Engineer: The target is a peptidylprolyl isomerase from leotiomyceta, with this sequence: MATQLNKKLNQAGNGTDFPKAGDTITMAYTGWLHEPSKADADFKGNQFDSSVGRGDFQTRIGVGQVIQGWDQLVPQMSLGEKATLTIPGNLAYGDRGYPGLIPKNATLIFDVHLKAINNKKA

The starting nanobody is: QLQLVESGGGLVQAGGSLRLSCTASGSGSVMGWFRQGPGKEREFVAVIYILSGNTYYVDSVKGRFTISRDNAKNTLYLQMNSLKSEDTAVYYCAAGEILNVDFRYWGKGTRVTVSS

Here is the predicted structure of the unmutated complex.
Amino acid sequence: MATQLNKKLNQAGNGTDFPKAGDTITMAYTGWLHEPSKADADFKGNQFDSSVGRGDFQTRIGVGQVIQGWDQLVPQMSLGEKATLTIPGNLAYGDRGYPGLIPKNATLIFDVHLKAINNKKA
Amino acid sequence: QLQLVESGGGLVQAGGSLRLSCTASGSGSVMGWFRQGPGKEREFVAVIYILSGNTYYVDSVKGRFTISRDNAKNTLYLQMNSLKSEDTAVYYCAAGEILNVDFRYWGKGTRVTVSS
Repeated sequence: MATQLNKKLNQAGNGTDFPKAGDTITMAYTGWLHEPSKADADFKGNQFDSSVGRGDFQTRIGVGQVIQGWDQLVPQMSLGEKATLTIPGNLAYGDRGYPGLIPKNATLIFDVHLKAINNKKA
Repeated sequence: QLQLVESGGGLVQAGGSLRLSCTASGSGSVMGWFRQGPGKEREFVAVIYILSGNTYYVDSVKGRFTISRDNAKNTLYLQMNSLKSEDTAVYYCAAGEILNVDFRYWGKGTRVTVSS
């Protein structure tokens, strides 16, 4: 069965403030390649990226500046929320992958923490 | 706002070497070098992934070019050895986040001319 786009709630946010298209969000994240054999670790395979130690990631959301899976799932997060995102390859880097880092059509796993929407902080 | 400034370009004979530098005000999660030859589109040359330190090169420069980064100086390097006339191009430093679909920040470029 193919992996589907999914958000698993780990810690609730404020339940009232959600990003809208065009908002600038501030996110702490770590990303892994999906590894089918690691169900007990939320399928987290090799880590390919993390904001830890570099400062939180800022991007406009909902406008194609990030991979599609983020544009679809992050607007469903409220301010302060922590979640695990599962993003199939067609909503990530697709057929191209990311050279030397992310294989073609790879499914990705992210732990994410939405720390701010525009100037409003968690 | 990430600022990138390249240096080290110049005229060099085929078979020679140059080292390009890019001073940066930050790094993002990925930094790299691109080049644009006369009458050609800009093409990928090399990247370094900041978390892992892993590197990746276009096939035409493998074994001849080395990308590296001095984290303390926020400086990206491209050591170019065994230069060929087809390496003639304006070389651009770029930085971004892997999550962003395109590199967000670009330098203005430094010209490399390889003469026969």

Numbering each chain sequentially, how does it sit?

Analyst: The structures and binding effects here are all computed, and would need experiments to confirm them. In the binder's CDR3 loop, L99 nestles among target Y29, F57, I67, W70 and F110, while I98 lies against target F48, D49, Y98 and L101. Binder E97 forms a salt bridge with target R54, and binder N100, V101 and R104 meet target Q65. Around CDR2, binder Y49 and Y56 cover the target's Y98 to L101 loop, and binder L51 touches target Q47 and D49.

Engineer: What does N100E do in CDR3?

Analyst: It is predicted to strengthen binding. Asparagine hydrogen-bonds to target T59 and the Q65 backbone. Glutamate bonds to both residues and also packs against Q65, perhaps through its longer reach, while binder R104 gains a bond to the target's Q58 backbone. This candidate becomes the incumbent, the design that further replacements build on.

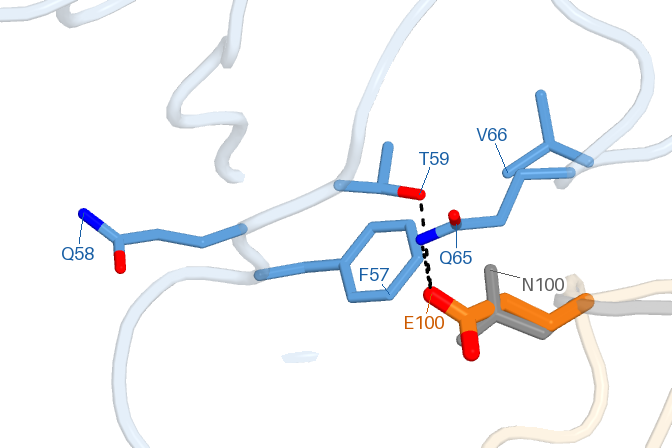
N100E beside target F57, Q58, T59 and Q65, with the old side chain gray, the new orange and target residues blue. In every panel, a dashed line is a polar contact in that particular model; only those that persist from model to model count as bonds in the text.

Engineer: And L99E, next door?

Analyst: Predicted binding is reduced. Glutamate hydrogen-bonds to target Y29 but loses leucine's packing against target F57 and I67. Burying a charge in an aromatic pocket, close to the target's negative D49, probably costs more than the bond returns.

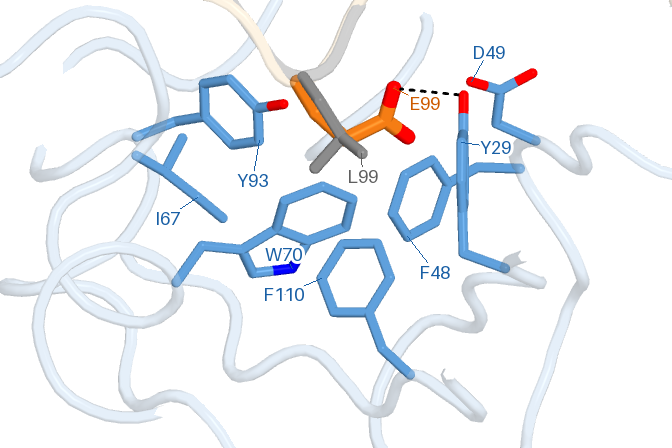
L99E among target Y29, D49, I67, W70 and F110.

Engineer: What about V101L in the same loop?

Analyst: Predicted binding is essentially unchanged, so valine stays. Leucine shifts the packing from target Q65 to V66 and I67, while the backbone hydrogen bond to Q65 persists.

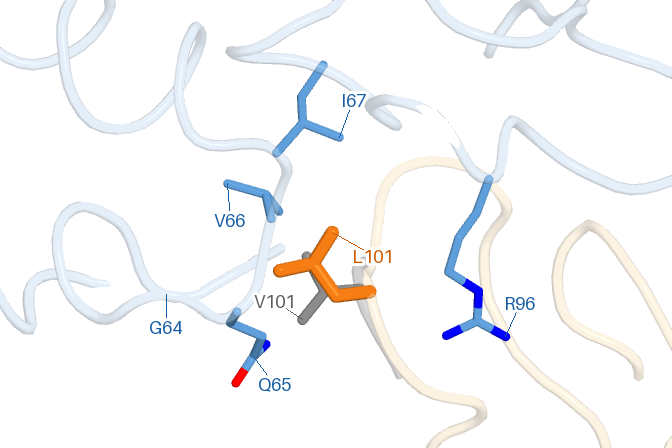
V101L near target Q65, V66 and I67.

Engineer: And V101P?

Analyst: It also ranks about level with the incumbent. Proline, having no amide hydrogen, loses the backbone bond to target Q65, but rests against target V66 and I67. The new packing may offset that loss.

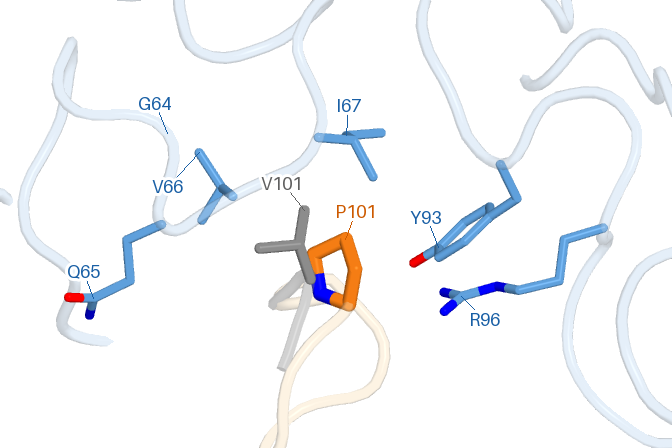
V101P near target Q65, V66 and I67.

Engineer: How does L99D fare?

Analyst: It scores far below the incumbent. The model cannot place this candidate reliably, so there are no new contacts to read. A short, charged side chain is presumably a poor substitute for leucine in the target's hydrophobic pocket.

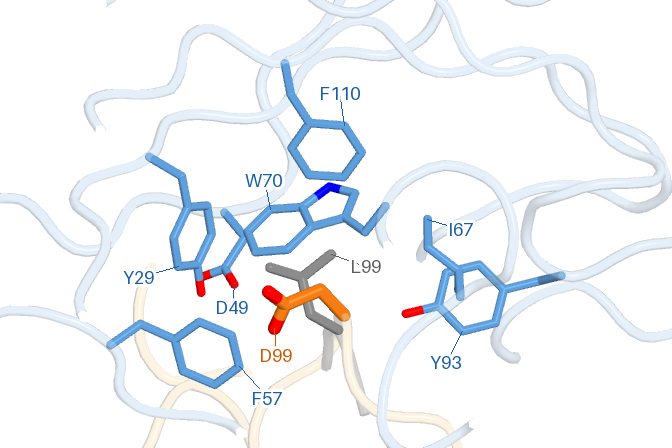
L99D with target Y29, D49, F57 and W70.

Engineer: What happens with L51F in CDR2?

Analyst: There is no clear predicted change, and leucine stays. In the incumbent it only grazes target D49 and S50. Phenylalanine lies against target Q47 and S50, but a ring seems to add little on this polar surface.

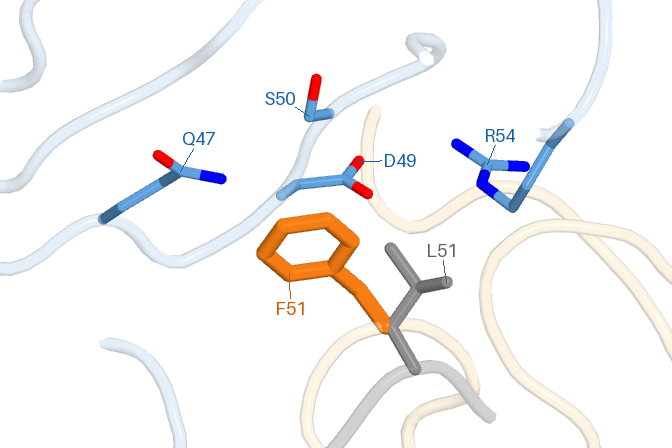
L51F beside target Q47, D49 and S50.

Engineer: And V30K in CDR1?

Analyst: That ranks worse. Valine hardly reaches target Y98, whereas lysine packs against it and hydrogen-bonds to it. CDR2 gains contacts with target G100, but binder I98 loses its packing with target Y98, and binder E100 and V101 lose theirs with target Q65. Lysine may be unsettling CDR3.

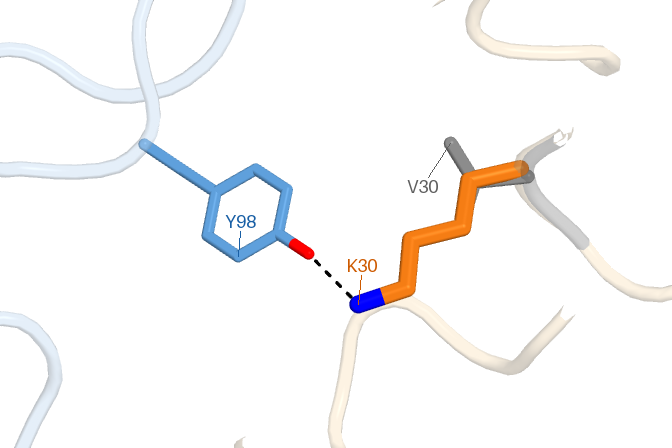
V30K beside target Y98.

Engineer: What about R104E, late in CDR3?

Analyst: It is predicted to weaken binding. Arginine donates a hydrogen bond to the target's Q58 backbone. Glutamate cannot do that and finds no lasting contact, which likely explains the loss.

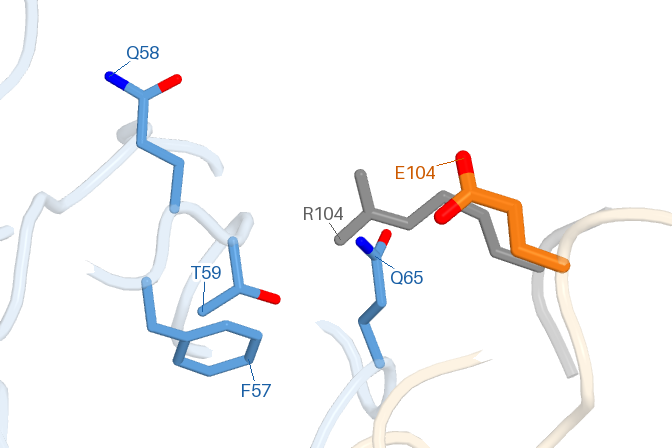
R104E near target Q58, T59 and Q65.

Engineer: How does I98P compare?

Analyst: It brings a large predicted loss. Proline keeps the backbone bond to target Y93 and the packing with target Y98 and L101, but gives up F48 and D49. Binder E100 also loses its bonds to target T59 and Q65. Despite some new contacts elsewhere, the rigid ring appears to spoil the loop's fit.

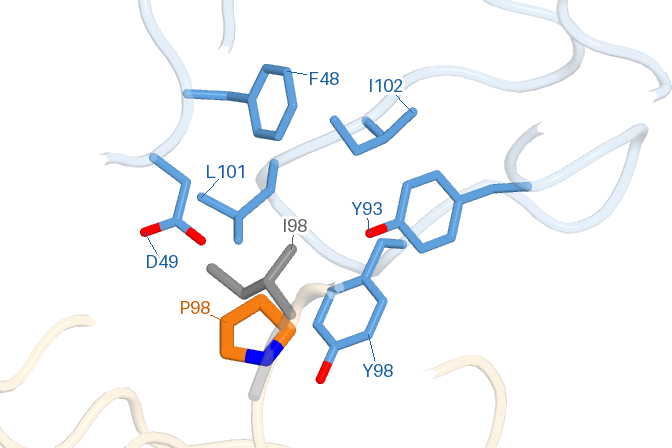
I98P among target F48, D49, Y93, Y98 and L101.

Engineer: And Y49F in CDR2?

Analyst: Predicted binding is improved. Removing the hydroxyl forfeits a hydrogen bond to the target's P99 backbone, yet the ring keeps target Y98 and L101 and adds G100. A nonpolar ring may settle against this loop more easily, with no hydroxyl to strip of water. The incumbent is now Y49F/N100E.

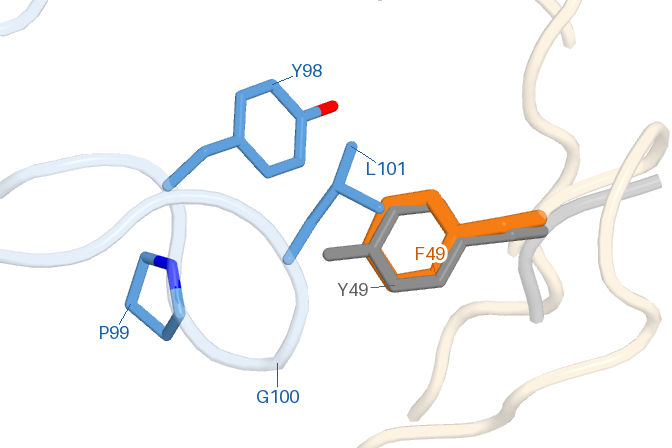
Y49F against target Y98, P99, G100 and L101.

Engineer: What does S29Y do in CDR1?

Analyst: It ranks far worse. Serine just brushes target D49 and R54, and the tyrosine candidate has no dependable modelled placement. Crowding is plausible, though no contacts are available to show it.

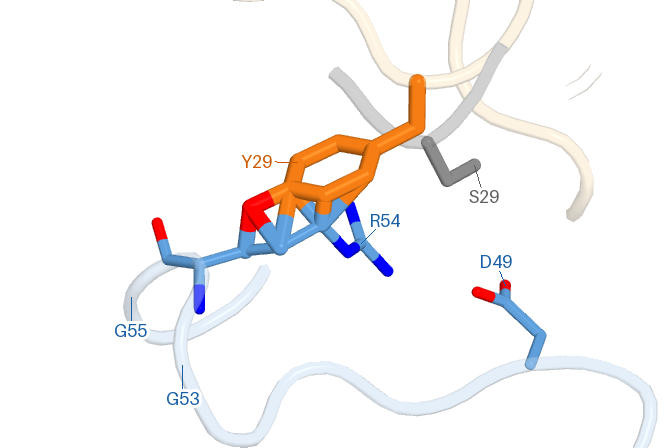
S29Y with target D49, G53, R54 and G55.

Engineer: And E97D in CDR3?

Analyst: It scores about the same, so glutamate stays. The shorter aspartate loses the salt bridge to target R54 and approaches the like-charged target D49. It still touches target F57 and gains a hydrogen bond to target Y29, which may compensate.

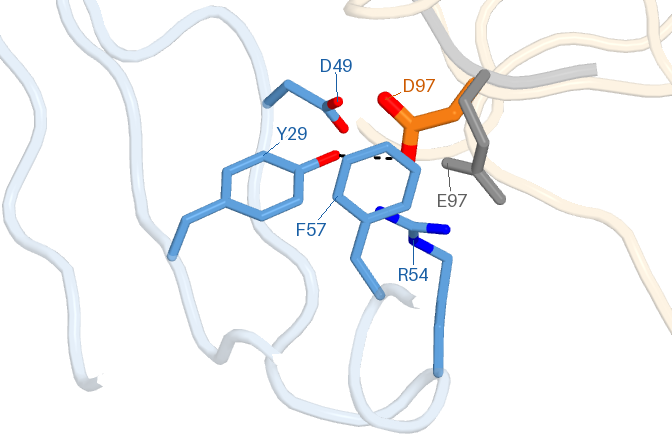
E97D among target Y29, D49, R54 and F57.

Engineer: What about S29T?

Analyst: This is a predicted loss. Threonine packs against target R54, which serine only skims, and binder L51 now meets R54 too. These added contacts don't explain the result, though both larger residues at this position fare worse than serine.

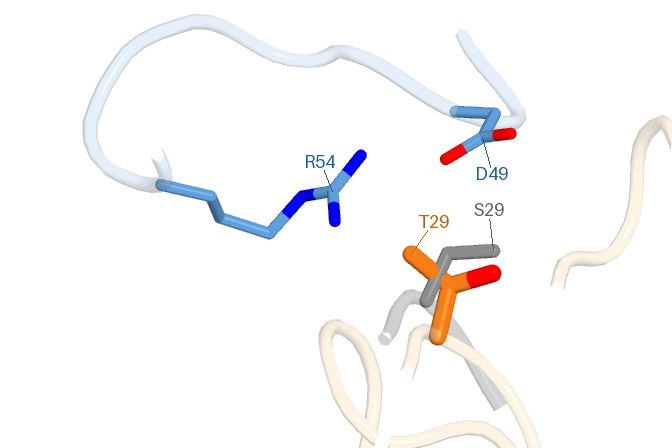
S29T beside target D49 and R54.

Engineer: How does L99D do with Y49F in place?

Analyst: Predicted binding is again sharply reduced, with no trustworthy placement. The change in CDR2 apparently cannot make up for removing leucine from the target's aromatic pocket.

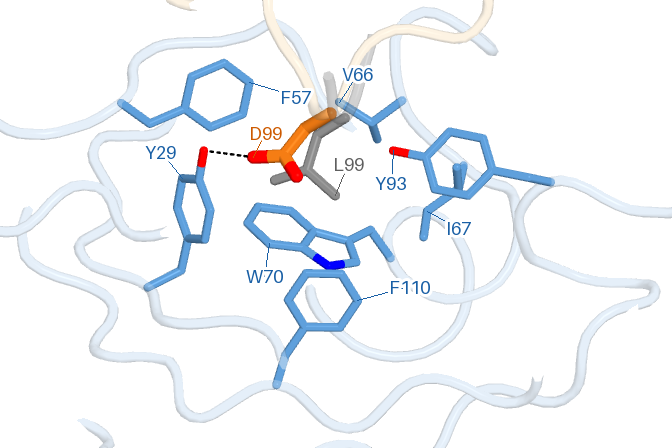
L99D with target Y29, F57, I67, W70 and F110.

Engineer: And G28Y in CDR1?

Analyst: The ranking hardly moves, and glycine stays. Either residue makes only glancing contact with target R54, so the ring seems to be accommodated without contributing.

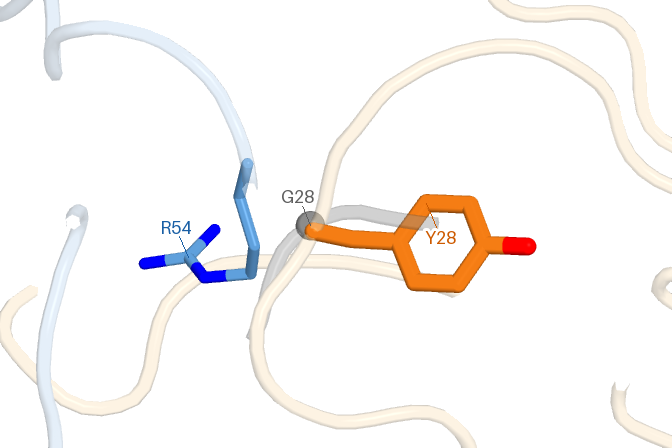
G28Y near target R54.

Engineer: What does L99I do?

Analyst: It scores below the incumbent. Isoleucine retains target F57, W70 and F110 and the backbone bond with I67, but loses leucine's packing against target Y29 and I67. Binder E100 also stops packing against target Q65. Since isoleucine is similarly hydrophobic but branches nearer the backbone, shape appears to matter here too.

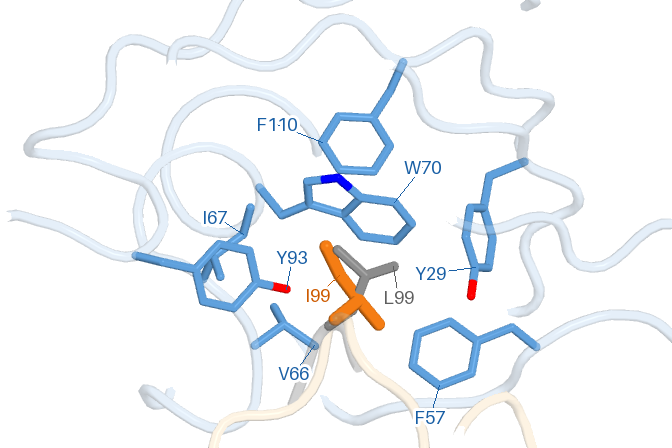
L99I among target Y29, F57, I67, W70 and F110.

Engineer: And Y56V, at the edge of CDR2?

Analyst: It is predicted to weaken binding. Both residues rest on target P99 and G100, so the contact partners offer no explanation. A broad aromatic ring may cover proline better than a small valine does.

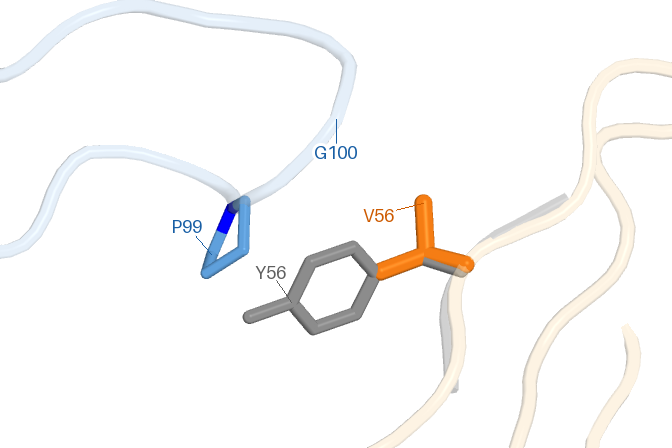
Y56V against target P99 and G100.

Engineer: How about S52T in CDR2?

Analyst: That gives a predicted gain. Serine has no persistent contact, while threonine reaches target F48 and L101, probably because its extra methyl group suits those nonpolar side chains. Binder L51 also gains packing with target Q47, and binder N54 bonds to the target's G100 backbone. The replacement joins the incumbent.

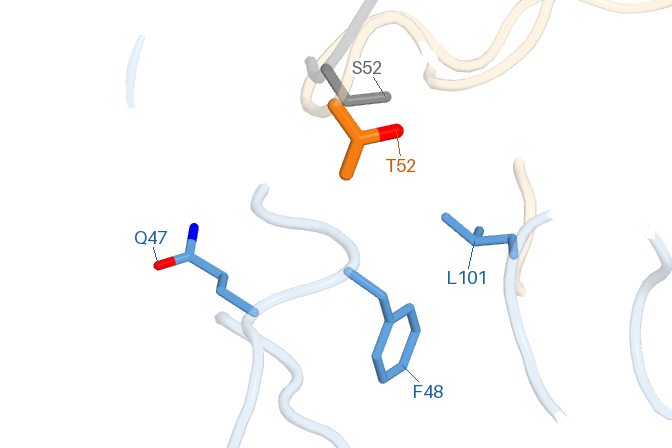
S52T beside target Q47, F48 and L101.

Engineer: And L51A?

Analyst: It ranks worse. Leucine now lies against target Q47 and D49, whereas alanine scarcely reaches target F48, D49 and S50. It is probably too short to cover this surface.

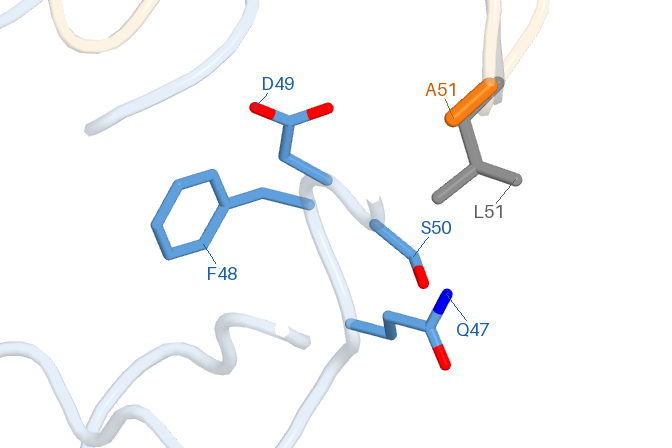
L51A near target Q47, F48, D49 and S50.

Engineer: Which design ranks best overall?

Analyst: Y49F/S52T/N100E, which ranks far better than the start and has a confidently predicted interface. Its sequence is: QLQLVESGGGLVQAGGSLRLSCTASGSGSVMGWFRQGPGKEREFVAVIFILTGNTYYVDSVKGRFTISRDNAKNTLYLQMNSLKSEDTAVYYCAAGEILEVDFRYWGKGTRVTVSS

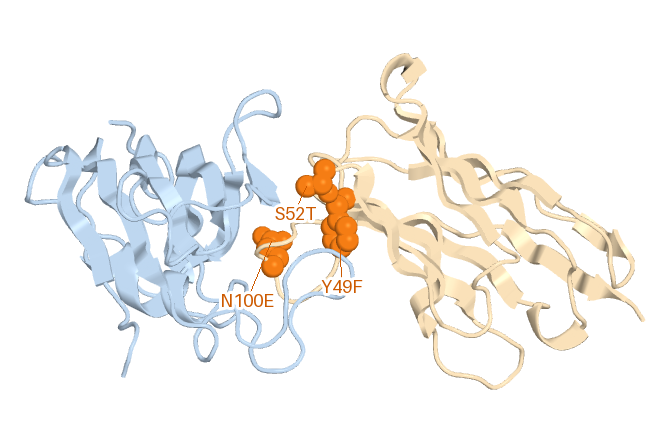
The whole final complex, with the target pale blue, the binder pale orange and the Y49F/S52T/N100E side chains as orange spheres.

Engineer: So what does this target want from a binder?

Analyst: The predictions favor a hydrophobic CDR3 tip, with leucine at 99 in the pocket formed by target Y29, F57, I67, W70 and F110, and isoleucine at 98 against target F48 and Y98. Beside it they favor long polar side chains: binder E100 bonding to target T59 and Q65, and binder R104 to the target's Q58 backbone. Around CDR2, they prefer aromatic F49 and Y56 on the target's Y98 to L101 loop, threonine at 52 against target F48 and L101, and a side chain as substantial as leucine at 51.

Binder positions 28, 97 and 101 tolerate the replacements tried. The predictions argue against acids or isoleucine at 99, proline at 98, charge reversal at 104, lysine at 30, enlarging serine 29, and trimming 51 or 56. An added hydrogen bond does not ensure a predicted gain, particularly when existing packing is lost along the way.